A nanobody for an archaeal riboflavin kinase

The target is riboflavin kinase from Candidatus Thermoplasmatota, possibly a single domain of it: MILEGVVVSGLGRGGHFLSIPHYRRLLSEITGFEPYPGTLNVLVGRDRALSAVLRGLRIPEAVVDGRTYGGAWLAPVEIVGNPEIPAWAILPDRSAHPDQLEIISDRNLRRALGLRDGDRILLRVKSI

The starting binder is a 117-residue nanobody: QVQLVESGGGLVQAGGSLRLSCAASGITSRIVVTAWYRQDPGKQRALVARIIYDGSIKYDDSVKGRFTISRDNAKNTVHLQMNSLKPEDTAVYYCNAIEKLSLEKYWGQGTQVTVSS

Here is the predicted structure of the unmutated complex.
Amino acid sequence: MILEGVVVSGLGRGGHFLSIPHYRRLLSEITGFEPYPGTLNVLVGRDRALSAVLRGLRIPEAVVDGRTYGGAWLAPVEIVGNPEIPAWAILPDRSAHPDQLEIISDRNLRRALGLRDGDRILLRVKSI
Amino acid sequence: QVQLVESGGGLVQAGGSLRLSCAASGITSRIVVTAWYRQDPGKQRALVARIIYDGSIKYDDSVKGRFTISRDNAKNTVHLQMNSLKPEDTAVYYCNAIEKLSLEKYWGQGTQVTVSS
Repeated sequence: MILEGVVVSGLGRGGHFLSIPHYRRLLSEITGFEPYPGTLNVLVGRDRALSAVLRGLRIPEAVVDGRTYGGAWLAPVEIVGNPEIPAWAILPDRSAHPDQLEIISDRNLRRALGLRDGDRILLRVKSI
Repeated sequence: QVQLVESGGGLVQAGGSLRLSCAASGITSRIVVTAWYRQDPGKQRALVARIIYDGSIKYDDSVKGRFTISRDNAKNTVHLQMNSLKPEDTAVYYCNAIEKLSLEKYWGQGTQVTVSS
């Protein structure tokens, strides 16, 4: 599955799992890289965002220290033209922007790829 | 639900070899991470070797070139071939797995490896 998306601003709001040590460690074990503490937000449309991650991994809803944290779906992606850069797409269950995917990597993707808001990016959804 | 059972530990002379096995049962979805950890007395568990969903493998530097992790998805087993064993390899070794749909981490009971001089 290939997604065409548009880079949008997202001041780290959707990357809540990266701020929780348990989930950050879990993500590093699953992805094989240490996540950079920020996401690249990519507008792809609601149906395409959901279709991209529904066959991926599931983070279930959890209660940590008496607080409920919503779940998410995640899937590995290839950045077309930059296959050496590891990346995963995340769709939180309670996203304020369910038409966007949050992309994580071992590096700041905006800097690494020279991306600005409005730029187009192609993502290949990888099988798990 | 997922149960992991290690085997293959024991006492061996320095320079010898052991093969650890880990059998998984009760799997309800795909295992996407499998690993071996070790625990020394009074210390936290430390990664020895890991295979992730795409087959990528990571080894701790101290075992690289001596240990080989392998996975048989058809039998739901993972192995650790331990060659050129040293006394400092003495520890309890634990099998670890992460399941796709829950991302829960499962642990075996551990198997003792003892390497004598």

The site on the target takes in a helix bearing Leu26, Glu29 and Ile30, strands carrying Leu57, Ile59, Pro76 and Trp88, and the chain's tail, which ends at Ile128. It is largely nonpolar, with charged residues mixed in. Numbering is sequential along each chain, with no antibody scheme. All structures and binding effects here are computational predictions, not experimental measurements. Each variant is built on the best design so far, the incumbent, and compared with it.

We begin with p.Ile98Tyr in CDR3, which is predicted to bind worse. The isoleucine only grazes the target's Leu26 and Glu29. With tyrosine there is no reliable pose to explain the loss, and the starting design stays.

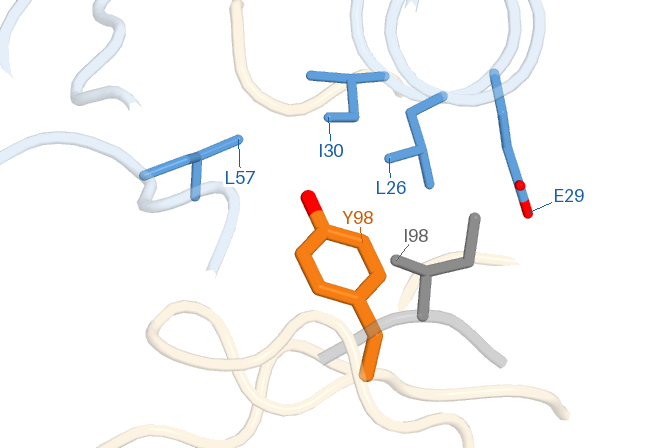
The p.Ile98Tyr change near target Leu26, Glu29, Ile30 and Leu57, with the old side chain gray, the new one orange and target residues blue. Only one of the repeated predictions is pictured each time, with dashes for its possible hydrogen bonds; only those that persist from model to model count as bonds in the text.

In CDR1, p.Val33Ser is predicted to be helpful. Valine just brushes target Glu29 and Ile30, whereas serine hydrogen-bonds to the Glu29 backbone. That bond probably outweighs the contacts that binder Lys100 and Leu103 lose with target Arg55 and Arg58, respectively. This becomes the incumbent.

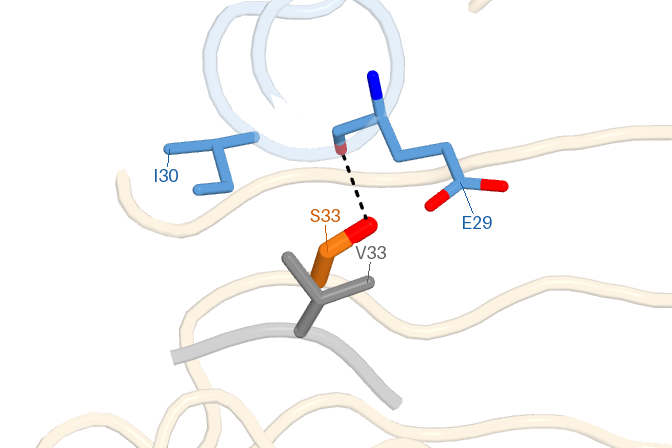
The p.Val33Ser change beside target Glu29 and Ile30.

Together, p.Arg30Met, p.Ser33Tyr, p.Ile98Thr and p.Lys105Asn make a much poorer predicted binder. The serine's hydrogen bond and the lysine's salt bridge, both to target Glu29, disappear. The nanobody docks differently, setting Tyr33 and Thr98 against target Trp73. No single change can be blamed, and none is kept.

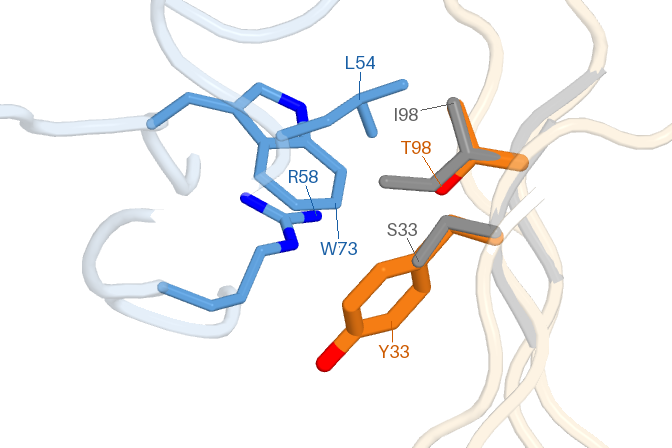
The p.Ser33Tyr and p.Ile98Thr changes, superimposed near target Leu54, Arg58 and Trp73.

The CDR3 change p.Lys100Ile is predicted to be very damaging. Lysine lies along target Leu57 and Ile128 and hydrogen-bonds to the Ile128 backbone. Isoleucine has neither that reach nor a side-chain donor, which may be why no convincing pose emerges.

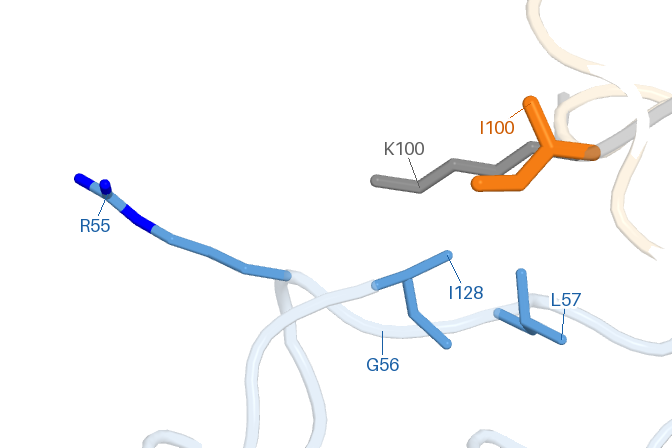
The p.Lys100Ile change near target Arg55, Gly56, Leu57 and Ile128.

With p.Arg50Asn in CDR2, the nanobody is predicted to bind far worse. Arginine rests against target Glu29, and the shorter, neutral asparagine leaves the docking uncertain. A long, positive side chain seems to suit this acidic neighbor.

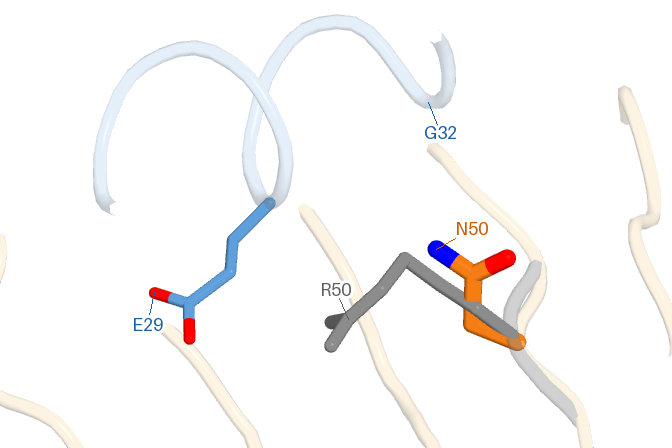
The p.Arg50Asn change, superimposed near target Glu29 and Gly32.

Now p.Ile98Tyr is tried with Ser33 present, and it is predicted to be very harmful. Isoleucine sits against target Glu29, but the tyrosine ends up on target Val80 and Gly81 in a different pose. The incumbent holds.

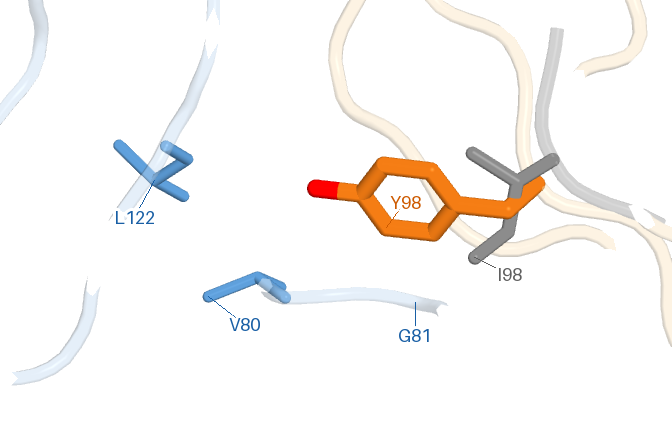
The p.Ile98Tyr change, superimposed near target Val80, Gly81 and Leu122.

The combination of p.Gly55Asp, p.Ile98Tyr, p.Leu101Ala and p.Ser102Thr is a better predicted binder. This time Tyr98 covers target Leu26, Glu29 and Ile30 and hydrogen-bonds to Glu29. Binder Thr102 makes a glancing contact with target Arg58, while positions 55 and 101 have no persistent partner before or after. Tyrosine alone was unfavorable twice, so its fit apparently depends on its companions, though we cannot tell which. All four changes carry forward.

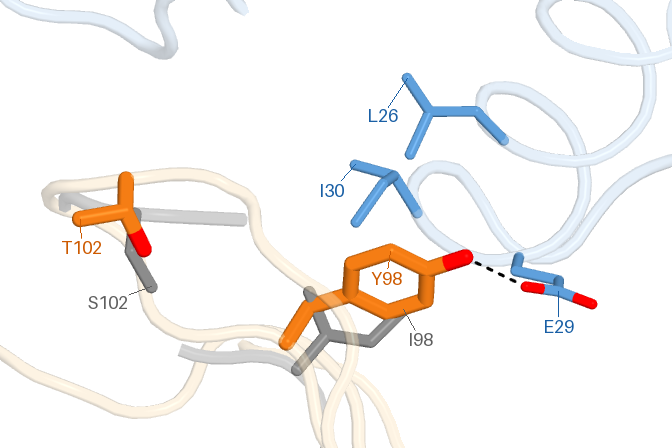
The p.Ile98Tyr and p.Ser102Thr changes with target Leu26, Glu29 and Ile30.

Back in CDR2, p.Ile52Met is predicted to bind much worse. Isoleucine leans on target Gly32, while methionine meets target Ile85 in another pose. Both are hydrophobic, so the compact, branched shape may be what matters.

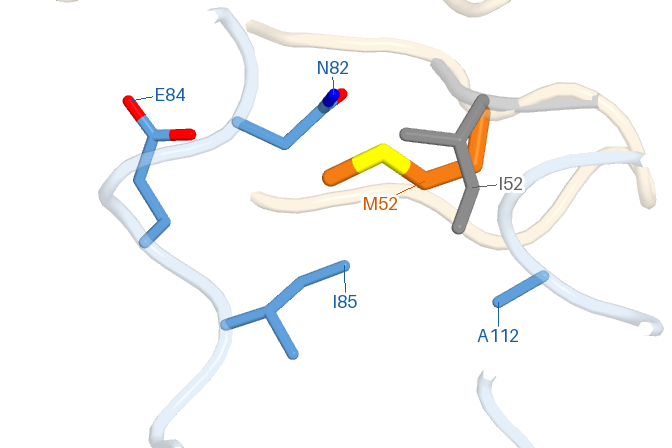
The p.Ile52Met change, superimposed near target Asn82, Glu84, Ile85 and Ala112.

The change p.Tyr98Lys is predicted to be highly damaging. Lysine might seem a natural partner for target Glu29, yet no dependable pose results. Charge apparently cannot replace a ring that also covers target Leu26 and Ile30.

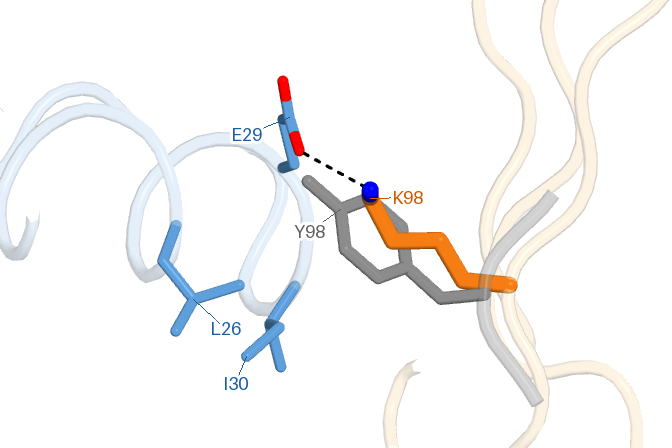
The p.Tyr98Lys change facing target Leu26, Glu29 and Ile30.

A variant carrying p.Ser33Ala, p.Ser56Thr, p.Ile57Ala and p.Tyr98Ile is a poorer predicted binder. Binder positions 33 and 98 lose their hydrogen bonds to target Glu29, as does framework Tyr37, and Ile98 falls short of target Leu26 and Ile30. Positions 56 and 57 stay off the interface. The weakened hold on the helix is the likely cause, though no one change is isolated, and the incumbent remains.

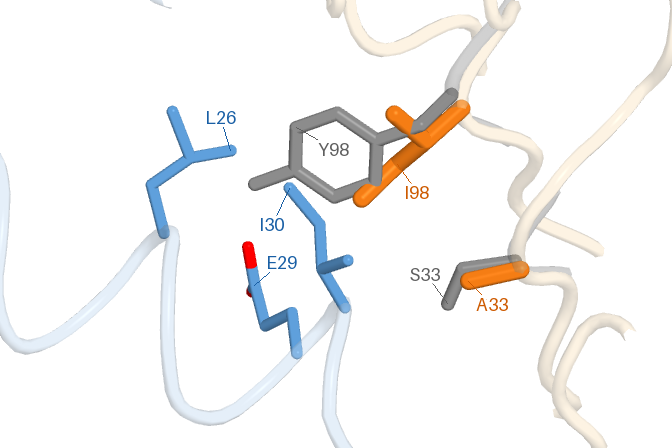
The p.Tyr98Ile and p.Ser33Ala changes beside target Leu26, Glu29 and Ile30.

In CDR1, p.Thr34Ala is predicted to be advantageous. Neither residue makes lasting contact with the target, although binder Ile52 shifts from target Gly32 to Thr31. The contacts do not really explain the gain, which may be indirect. This is the new incumbent.

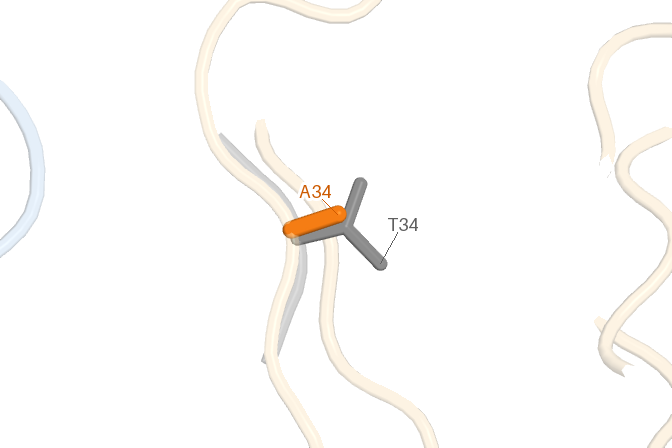
The p.Thr34Ala change, with no target residue close enough to draw.

The conservative p.Lys100Arg is predicted to be tolerated, leaving binding about the same. Arginine keeps the contacts with target Leu57 and Ile128, including the backbone hydrogen bond, and adds another to the backbone of target Arg55. Either long, positive donor seems to serve, and the incumbent keeps its lysine.

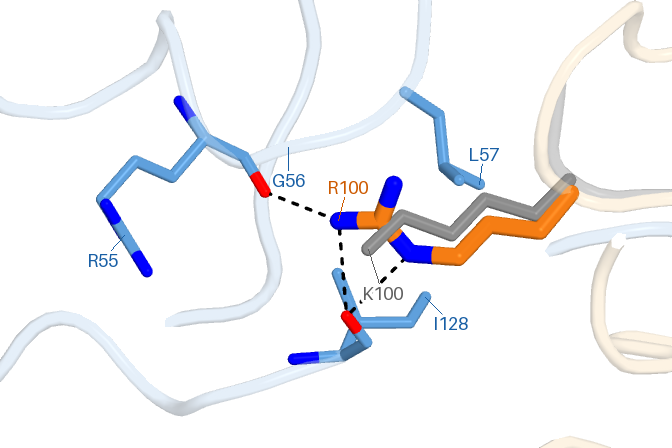
The p.Lys100Arg change near target Arg55, Gly56, Leu57 and Ile128.

Removing one hydroxyl, with p.Tyr98Phe, is predicted to be harmful. The ring still covers target Leu26, Glu29 and Ile30, but the hydrogen bond to Glu29 goes, and binder Leu103 loses touch with target Leu26. This suggests that the hydroxyl contributes something beyond the ring, and tyrosine stays.

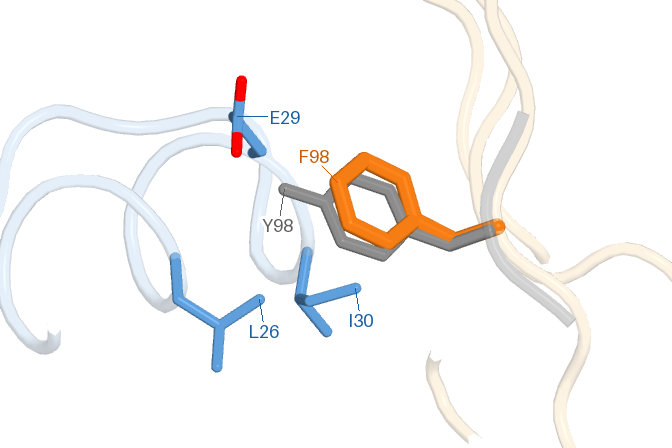
The p.Tyr98Phe change against target Leu26, Glu29 and Ile30.

Combining p.Val32Arg, p.Ser33Phe, p.Arg50Asn and p.Ile52Gln gives a far poorer predicted binder. In the incumbent, binder Val32 nestles against target Leu57 and Ile128, and the other three meet the helix from Glu29 to Thr31. The variant has no trustworthy pose. Asn50 was already damaging alone, so we learn little about the rest.

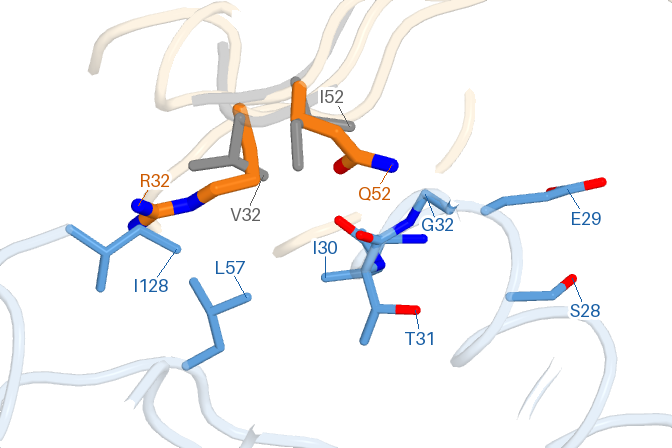
The p.Val32Arg and p.Ile52Gln changes, superimposed near target Glu29, Ile30, Thr31, Leu57 and Ile128.

With p.Asp54His in CDR2, the design is predicted to bind worse. Aspartate forms a salt bridge with target Lys126, whereas histidine only skims Lys126 and Ser127. Binder Arg50 gains a salt bridge to target Glu29, but that apparently does not compensate.

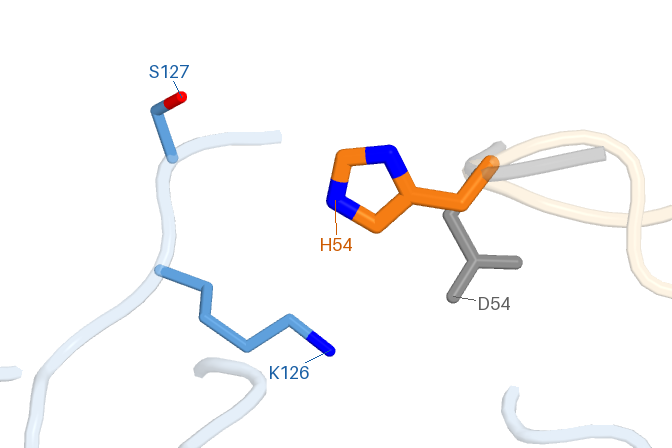
The p.Asp54His change near target Lys126 and Ser127.

Next door, p.Tyr53Arg is predicted to be very harmful. Tyrosine fits against target Pro76, Trp88 and Ile128. Arginine keeps Pro76 and bonds to the target's Ser127 backbone, but leaves Trp88 and Ile128 and brings positive charge close to target Lys126, whose salt bridge passes from binder Asp54 to Asp55. Lost nonpolar contact and repulsion probably outweigh the new interactions.

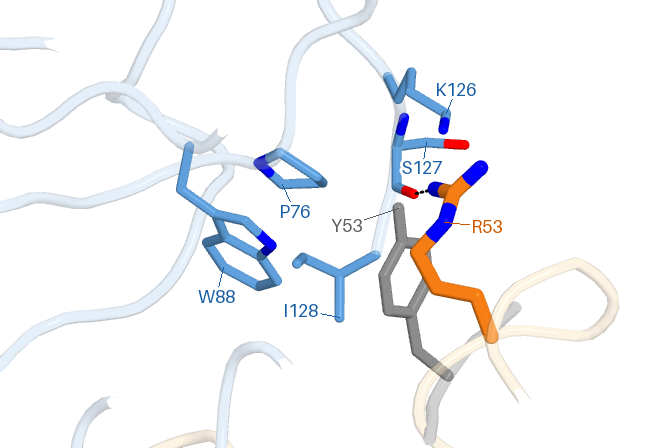
The p.Tyr53Arg change among target Pro76, Trp88, Lys126, Ser127 and Ile128.

The set p.Arg30Gln, p.Arg50Glu, p.Tyr53Asn and p.Tyr98Lys is predicted to bind far worse. Binder Arg30 had only a light contact with target Ile128, but the other changes remove two interface rings and put an acid where arginine faced target Glu29. No credible pose is found. Lys98 was damaging by itself, and the blame cannot be divided further.

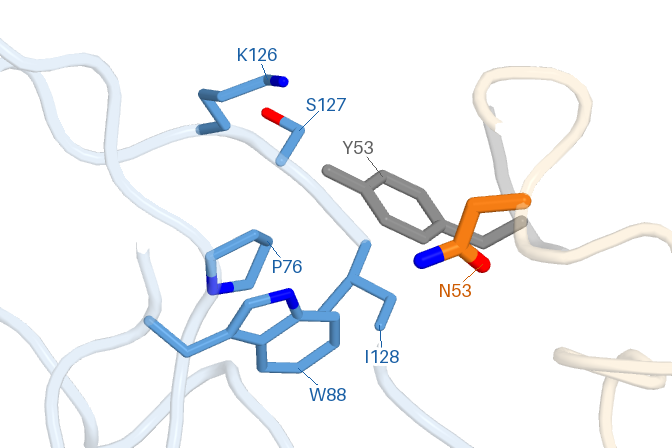
The p.Tyr53Asn change, superimposed near target Pro76, Trp88, Lys126, Ser127 and Ile128.

The best design overall carries p.Val33Ser, p.Thr34Ala, p.Gly55Asp, p.Ile98Tyr, p.Leu101Ala and p.Ser102Thr. It is a far better predicted binder than the start, with a confidently modelled interface.

Its sequence is: QVQLVESGGGLVQAGGSLRLSCAASGITSRIVSAAWYRQDPGKQRALVARIIYDDSIKYDDSVKGRFTISRDNAKNTVHLQMNSLKPEDTAVYYCNAYEKATLEKYWGQGTQVTVSS

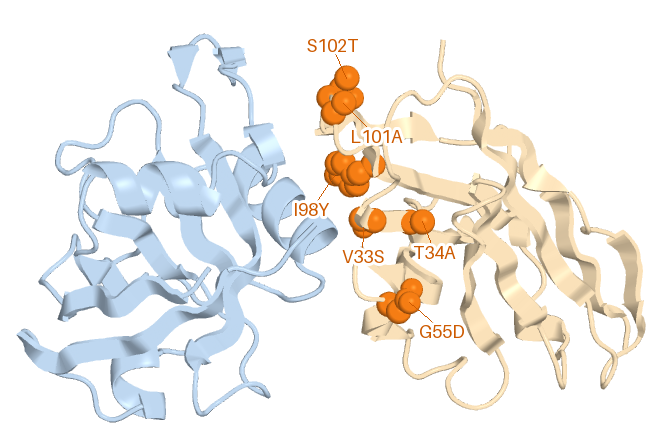
The final complex, with the target pale blue, the binder pale orange and side chains that differ from the start as orange spheres.

So what does this target want? Around its Glu29, the predictions favor hydrogen-bond donors and positive charge from the binder: a small Ser33 for the backbone, Tyr37 and Tyr98 as further donors, and Arg50 and Lys105 as basic partners. Tyr98 also covers target Leu26 and Ile30, but is favored only in company with the changes that arrive alongside it. Binder Val32 and Leu103, neither tested alone, supply nonpolar contact around target Leu57. The predictions also favor a branched Ile52 by target Thr31, an aromatic Tyr53 on target Pro76, Trp88 and Ile128, an acidic Asp54 for target Lys126, lysine or arginine at 100 to reach target Ile128, and alanine over threonine at 34.

They argue against a short, neutral residue at binder position 50, methionine at 52, positive charge in place of either ring at 53 or 98, and giving up the acid at 54 or the side-chain donors at 98 and 100.